# Fitting a nanobody to a DUF1902 protein

The most distinctive residue of this site was a glutamate, a negative charge on a strand right after a hydrophobic valine and leucine. It belonged to a DUF1902 domain-containing protein from Alphaproteobacteria, the target for a 118-residue nanobody. All structures and binding outcomes here were computed, and none was measured.

Target sequence: MAEDFYVKAIWDPEAGVWCSESNIVGLVLETATLGEFENLARHFAPELLAENVGVHGAIPVRFEAAGGFDVIAA

Starting nanobody: QVQLVESGGGMVQPGGSLRLSCAASGFPFRDYFMSWVRRAPGKGPEWVSTINRYSGRTNYADSVKGRFTISRDNAKNTLYLQMNSLKPEDTALYYCAASDQPPLLAHWGQGTQVTVSS

The predicted pose of the binder on its target:
Amino acid sequence: MAEDFYVKAIWDPEAGVWCSESNIVGLVLETATLGEFENLARHFAPELLAENVGVHGAIPVRFEAAGGFDVIAA
Amino acid sequence: QVQLVESGGGMVQPGGSLRLSCAASGFPFRDYFMSWVRRAPGKGPEWVSTINRYSGRTNYADSVKGRFTISRDNAKNTLYLQMNSLKPEDTALYYCAASDQPPLLAHWGQGTQVTVSS
Repeated sequence: MAEDFYVKAIWDPEAGVWCSESNIVGLVLETATLGEFENLARHFAPELLAENVGVHGAIPVRFEAAGGFDVIAA
Repeated sequence: QVQLVESGGGMVQPGGSLRLSCAASGFPFRDYFMSWVRRAPGKGPEWVSTINRYSGRTNYADSVKGRFTISRDNAKNTLYLQMNSLKPEDTALYYCAASDQPPLLAHWGQGTQVTVSS
């Protein structure tokens, strides 16, 4: 069975950024916000799938995020 | 003016090792993702490895994973690629590249040749 493609956003609390983990070859991201992460993943994944993996057309990509945030309660 | 200058290439026998360097200037090196890309004879560019700017996370193409190590020295504005257990299929022109948004490679060096043959 063909492997499903995925992109995972992992929060690095020491560096304060969202980092990528993916089986899409070359999709390496590091962003300040999760929204920026998803935008860049959506923007670059088609080119990387075509160029580095050799797949084309409509390709489902699973998105996961793992992380947290701090709040200040009054 | 942005400059990326690769060095450390050469001829080596299969199983050998080389260490590539890339000296960078003209941009805030510590704020950029740094990558190695190689181009074998008659082939298009192949991404090899990237090191993140802030987290220091490294990523490798499957073909080099376990044999190559990317690293950076932000104090010296220098990127490195340690290549061990070299194979004939690693023969290529190796480019240093910099990006503030990978995989978009905004700046490229001229490349350093690595030749692995008996």

Numbering runs sequentially along each chain, without an antibody scheme. At the start, the nanobody's CDR2 gathered around that glutamate, target Glu30, while CDR1 lay against target Val28, Leu29 and Glu30, and CDR3 reached the helical target residues Phe44 and Leu48. Every swap was made on the incumbent, the best nanobody so far.

## CDR2 and the CDR3 leucine

Swapping Tyr54 to Arg made the nanobody a worse predicted binder. This CDR2 tyrosine had rested against target Glu30 and hydrogen-bonded to it through the backbone. Arginine might seem a natural partner for glutamate, but the variant could not be placed reliably, so there was no evidence of a salt bridge to replace the ring's packing.

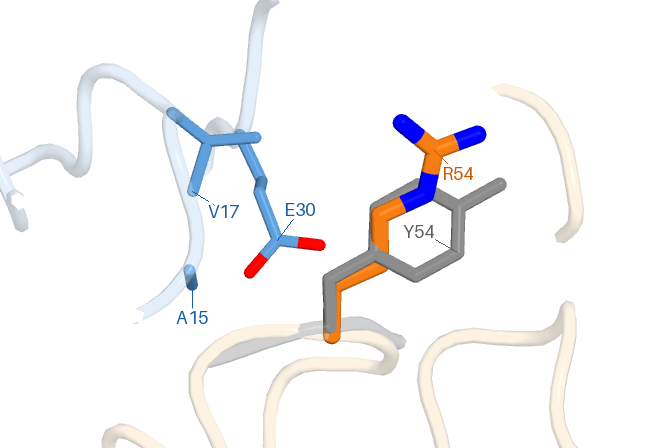
Tyr54 to Arg, with the old side chain gray, the new one orange, and target Ala15, Val17 and Glu30 blue. These views use one predicted model apiece and draw its polar contacts as dashes; a bond that most other predictions lack is treated as absent in the text.

With Arg57 to Ser and Leu104 to Asn, the modeled hold on the target was far looser than the incumbent's. Arg57 had touched target Cys19, and Leu104 had met target Phe44. No dependable pose emerged. Small polar replacements may have cost packing at both places, though their effects could not be separated.

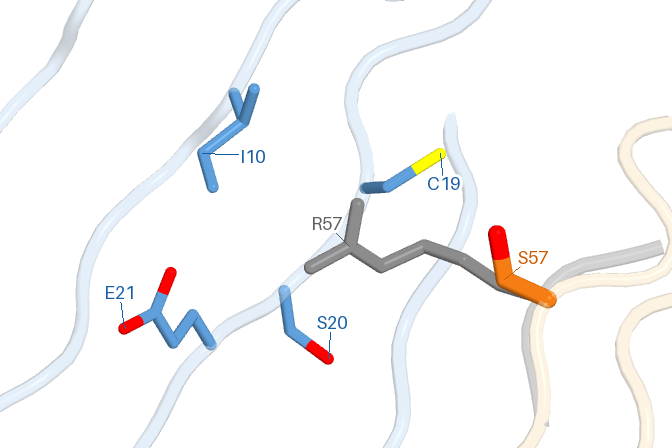
Arg57 to Ser, laid onto the earlier pose, near target Ile10, Cys19, Ser20 and Glu21.

When Leu104 to Gly was modeled alone, the complex was about as stable as before, and the incumbent stayed. Glycine only grazed target Phe44, where leucine had packed. Losing a whole side chain so cheaply suggested that the leucine had contributed little.

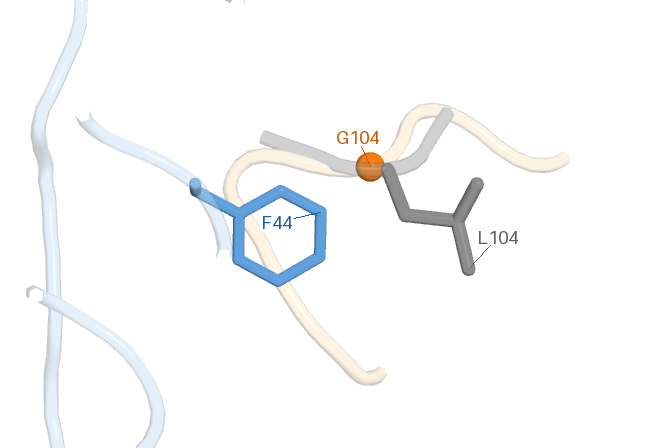
Leu104 to Gly beside target Phe44.

## Around target Glu30

For Asn52 to Trp, predicted affinity decreased. The asparagine had sat against target Glu30 and hydrogen-bonded to it, a good job for a compact amide. The tryptophan design had no convincing placement, perhaps because the large indole could neither keep that bond nor fit among the existing neighbors.

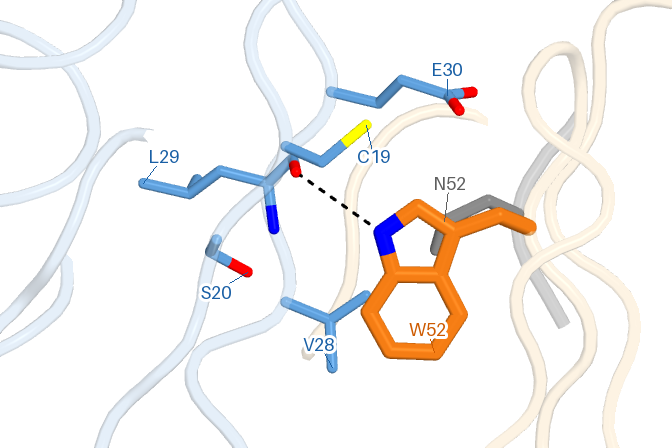
Asn52 to Trp among target Cys19, Ser20, Val28 and Glu30.

Combining Asn52 to Leu with Arg53 to Ser made the nanobody bind worse in the prediction, and left its pose uncertain. Leucine is close to asparagine in size, but its side chain cannot donate a hydrogen bond to target Glu30. Arg53 had only brushed that glutamate, although losing a nearby positive charge could also have mattered.

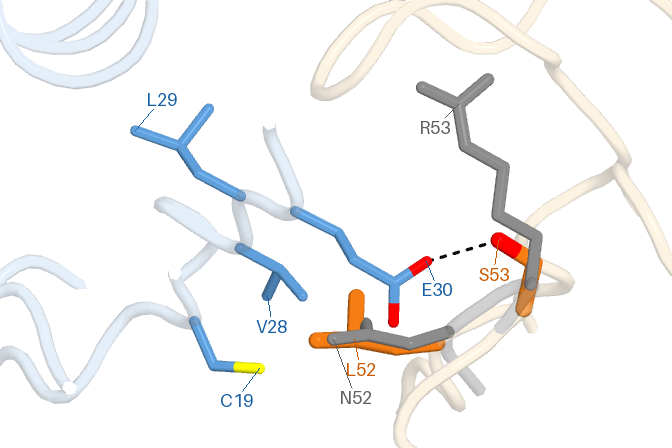
Asn52 to Leu and Arg53 to Ser near target Cys19, Val28 and Glu30.

The design carrying Phe33 to Lys and Leu104 to Val had a much looser computed grip. Phe33 in CDR1 had covered target Val28, Leu29 and Glu30, while Leu104 had met target Phe44. Since position 104 had tolerated glycine, a charge on the partly hydrophobic patch under Phe33 was the likelier culprit, but there was no trustworthy pose to check.

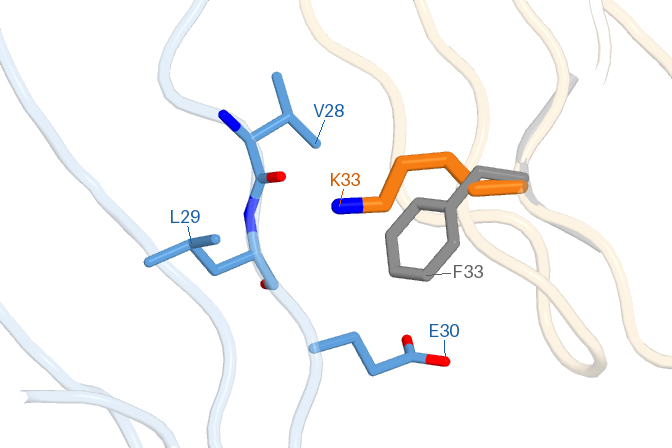
Phe33 to Lys, laid onto the earlier pose, facing target Val28, Leu29 and Glu30.

Modeling Arg53 to Asn with Ser55 to Phe strongly destabilized the complex. Ser55 had hydrogen-bonded to target Glu30 through both backbone and hydroxyl, whereas Arg53 had scarcely reached it. The new contacts were unresolved. Phenylalanine removed the hydroxyl and may have crowded the loop, though the two swaps were not tested apart.

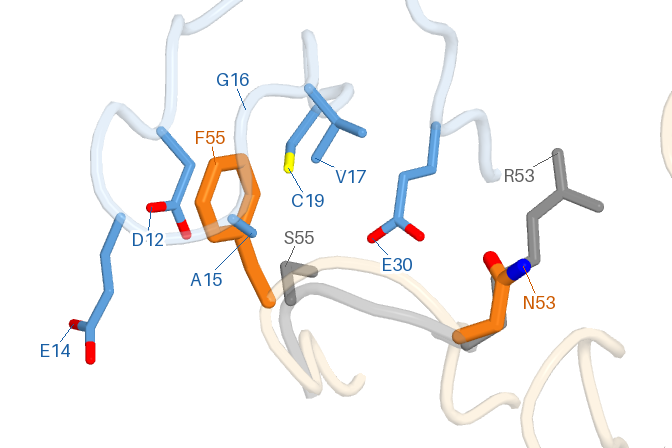
Ser55 to Phe and Arg53 to Asn, laid onto the earlier pose, near target Asp12, Glu14, Ala15 and Glu30.

With Phe33 to Leu and Arg53 to Thr, expected affinity fell far below the incumbent's, and no clear binding arrangement remained. Leucine kept position 33 hydrophobic but may not have matched the ring's coverage of target Val28 through Glu30. Arg53, at the fringe of that glutamate, had again been removed, so the cause stayed ambiguous.

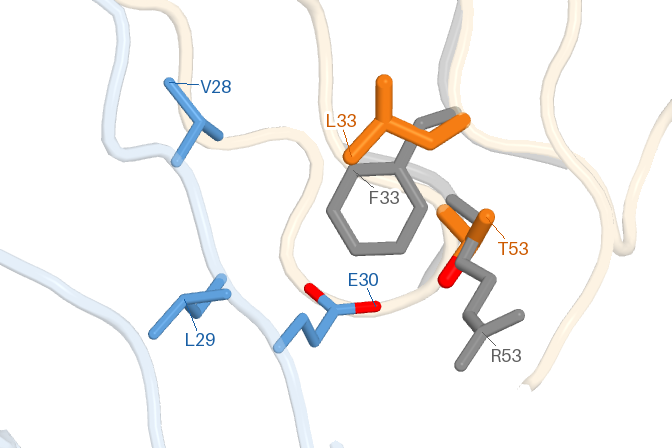
Phe33 to Leu and Arg53 to Thr, laid onto the earlier pose, beside target Val28, Leu29 and Glu30.

## Target Val28 and Phe44

Swapping Asn59 to Phe made little difference to predicted binding, and it was not kept. The ring preserved the asparagine's contact with target Val28 and added target Ser20. Elsewhere, Arg53 formed a salt bridge with target Glu30, and Pro102 reached target Val28. The contacts did not explain why these gains brought no benefit.

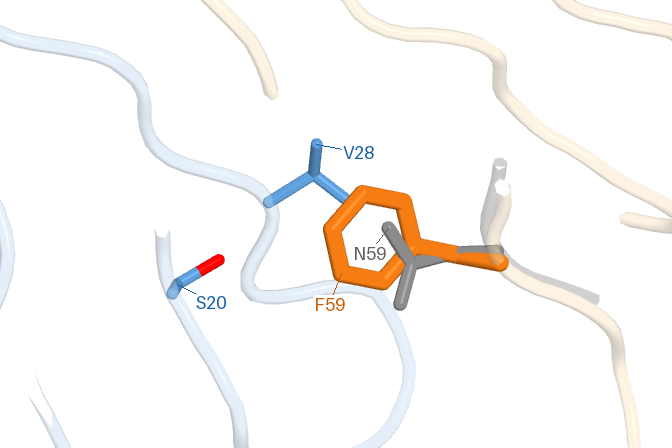
Asn59 to Phe beside target Ser20 and Val28.

Judged against the incumbent, Leu104 to Tyr gave a firmer modeled hold, and it was carried forward. Tyrosine lay against target Phe44 as leucine had, while the nanobody's Thr50 lost contact with target Val28. The gain plausibly came from a better fit to the same partner, since an aromatic ring offers phenylalanine a broader surface than leucine does.

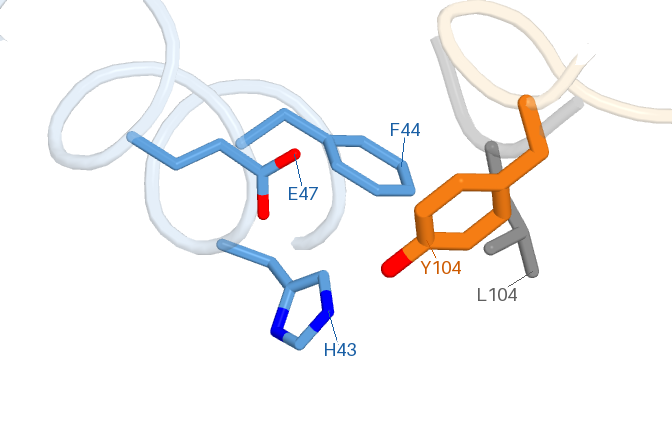
Leu104 to Tyr near target His43, Phe44 and Glu47.

## The strands around target Cys19

When Phe33 to Val, Asn52 to Arg and Arg57 to Tyr were modeled together, the complex was destabilized. Val33 kept target Val28 but let go of Glu30, Arg52 touched target Cys19 and salt-bridged Glu30, and position 57 moved from target Cys19 to Ile10. The pose shifted, adding framework contacts and a salt bridge from Arg53 to target Glu30. However, Tyr54 and Ser55 lost their backbone hydrogen bonds to that glutamate, and the new charge pairs apparently did not cover the combined losses.

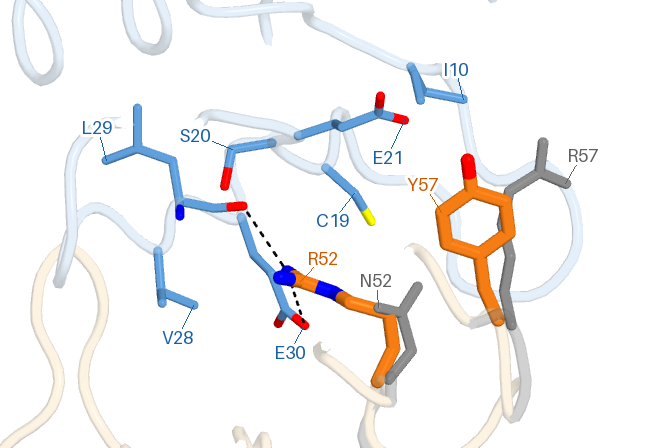
Asn52 to Arg and Arg57 to Tyr, with the old binder laid onto the new pose, near target Ile10, Cys19 and Glu30.

For Ser55 to Asn, Arg57 to Leu and Asn59 to Asp, computed affinity dropped sharply. The original residues had engaged target Glu30, Cys19 and Val28, respectively, and their replacements could not be located with confidence. Removing a positive charge and adding a negative one may have suited this acidic region poorly, with target Asp12 and Glu21 also nearby.

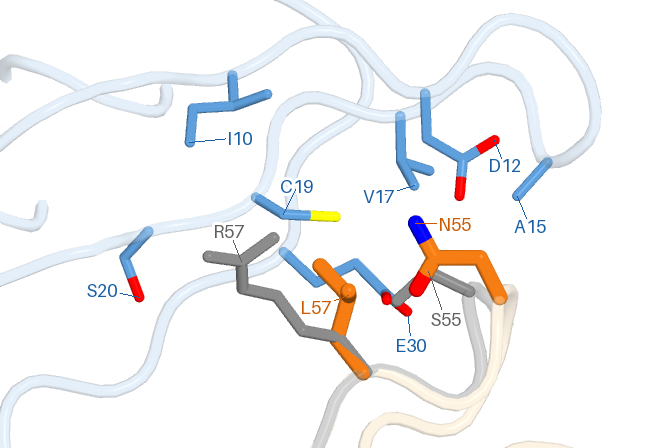
Ser55 to Asn and Arg57 to Leu, laid onto the earlier pose, near target Asp12, Cys19 and Glu30.

Together, Phe33 to Val, Asn52 to Phe and Gln101 to Asn made the nanobody a better predicted binder, and all three joined Tyr104 in the incumbent. Phe52 gave up the hydrogen bond to target Glu30 and spread across target Cys19, Ser20 and Glu30. Val33 retained only target Val28, and Asn101 lost the glutamine's contacts with target Leu40 and Phe44.

The pose shifted, bringing framework Val37 and Pro45 onto target Val25 and Trp47 onto target Glu21, while Tyr54 and Ser55 lost their hydrogen bonds to target Glu30. Shrinking residue 33 may have made room for a ring at 52, which would fit tryptophan's poor showing beside Phe33, but no design isolated that pairing.

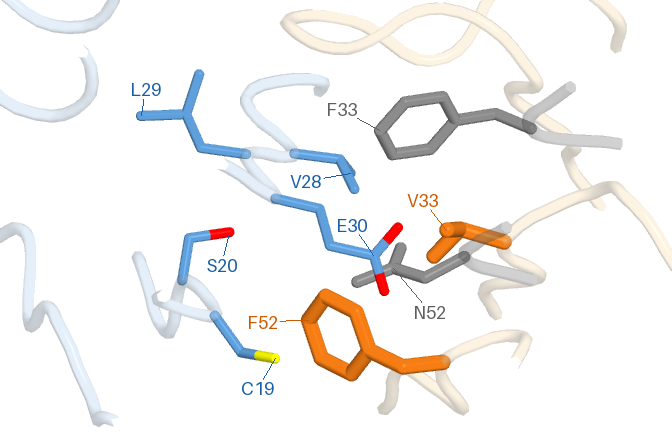
Asn52 to Phe and Phe33 to Val against target Cys19, Ser20, Val28 and Glu30.

Against this new incumbent, Asn59 to Trp gave a far looser predicted hold, with no reliable pose. Asn59 had by now come to hydrogen-bond with the backbone of target Ser20 and lie against target Glu21. That more specific role could explain why a position that had once tolerated phenylalanine did not accept tryptophan, as could the indole's extra bulk.

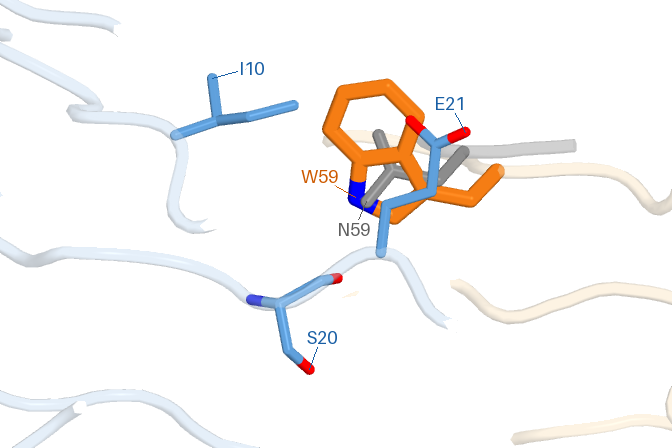
Asn59 to Trp near target Ile10, Ser20 and Glu21.

Introducing Val33 to Asn, Phe52 to Tyr and Tyr104 to Glu destabilized the modeled complex. Asn33 still touched target Val28, and Tyr52 gained hydrogen bonds to target Ser20, but Glu104 abandoned target Phe44 and Leu48. Despite some new packing elsewhere, the backbone hydrogen bonds from Pro103 to target Val28 and from Leu105 to target Gly26 disappeared. A carboxylate facing a hydrophobic helix could have unsettled CDR3, though the other swaps may have contributed.

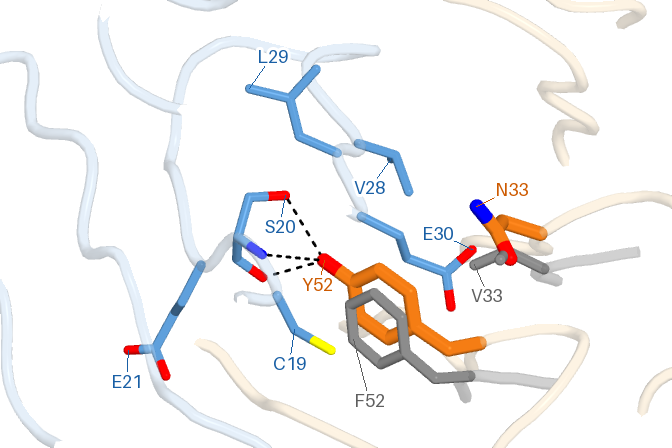
Phe52 to Tyr and Val33 to Asn near target Cys19, Ser20, Val28 and Glu30.

## The loops along target Val28 through Glu30

With Pro103 to Tyr, predicted affinity roughly matched the incumbent's, so proline stayed. Tyrosine preserved both the backbone hydrogen bond with target Val28 and the packing against target Phe44, and also reached target Leu40. The shared contacts seemed to matter more than the extra reach.

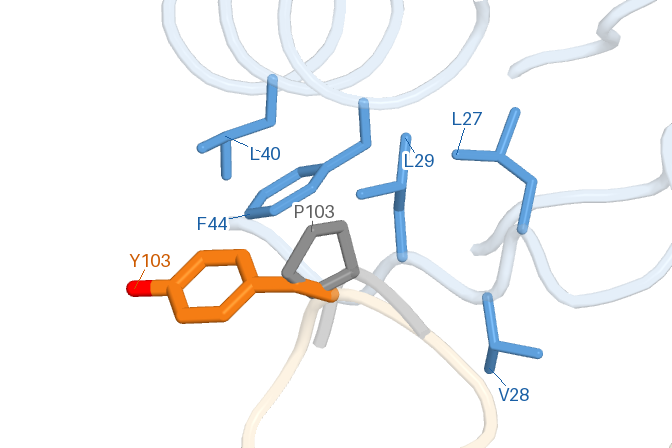
Pro103 to Tyr among target Val28, Leu29, Leu40 and Phe44.

Swapping Tyr54 to Met made computed binding worse. Both residues only skimmed target Ala15 and Glu30, so their own contacts explained little. Neighboring Ser55 lost its contact with target Glu14, hinting that the ring had helped position the loop.

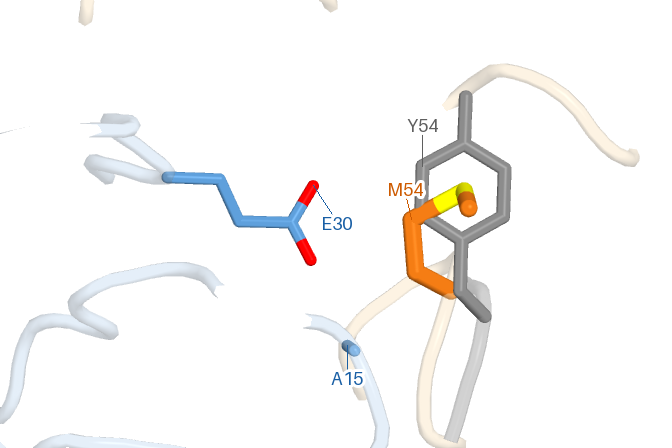
Tyr54 to Met beside target Ala15 and Glu30.

The design with Met34 to Leu and Pro102 to Gly had a firmer predicted hold and became the incumbent. Neither residue at 34 touched the target steadily, and Gly102 merely grazed target Val28, where proline had covered Val28 through Glu30. Contacts alone did not account for the gain. Glycine may have let CDR3 settle more comfortably, or leucine may have improved the nanobody's internal packing.

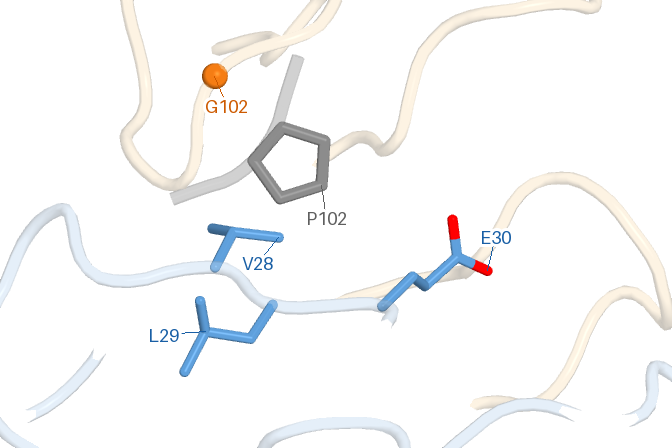
Pro102 to Gly beside target Val28, Leu29 and Glu30.

## The whole interface

That design was the best overall, with a confidently modeled interface and far better predicted binding than the start. It carried Phe33 to Val, Met34 to Leu, Asn52 to Phe, Gln101 to Asn, Pro102 to Gly and Leu104 to Tyr.

Final nanobody: QVQLVESGGGMVQPGGSLRLSCAASGFPFRDYVLSWVRRAPGKGPEWVSTIFRYSGRTNYADSVKGRFTISRDNAKNTLYLQMNSLKPEDTALYYCAASDNGPYLAHWGQGTQVTVSS

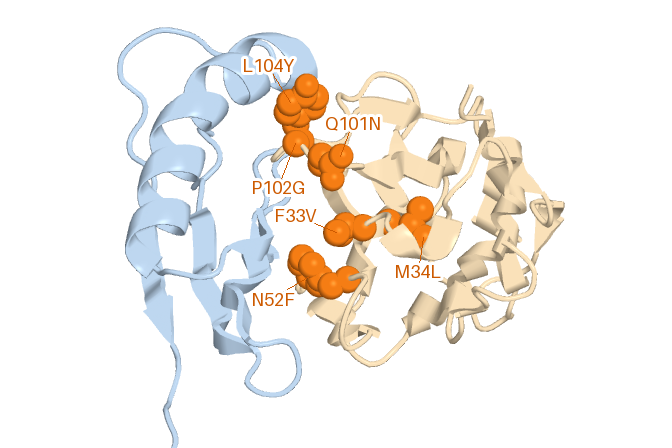
The final complex, with the target pale blue, the binder pale orange, and side chains that differ from the start as orange spheres.

The predictions favored a CDR3 that paired backbone to backbone with the target, Pro103 with target Val28 and Leu105 with target Gly26, while presenting an aromatic residue at 104 to target Phe44 and Leu48. Position 103 accepted proline or tyrosine, and glycine at 102 was favored alongside leucine at 34. Nonpolar framework residues Val37 and Pro45 covered target Val25.

Across the strands, the favored combination put a small hydrophobic residue at 33 over target Val28 and phenylalanine at 52 over target Cys19, Ser20 and Glu30, accompanied by Asn101. The rest of CDR2 kept its original chemistry. Arg53 salt-bridged target Glu30 with Tyr54 packed alongside, Ser55 hydrogen-bonded to target Asp12, Arg57 lay against target Asp12 and Cys19, and Asn59 bonded to the backbone of target Ser20.

The predictions argued most directly against arginine or methionine at 54, tryptophan at 52 in the starting design, and tryptophan at 59 in the shifted pose. Combined swaps also cautioned against charge at 33 or 104, bulk at 55, and stripping the arginines from a CDR2 that faced an acidic surface.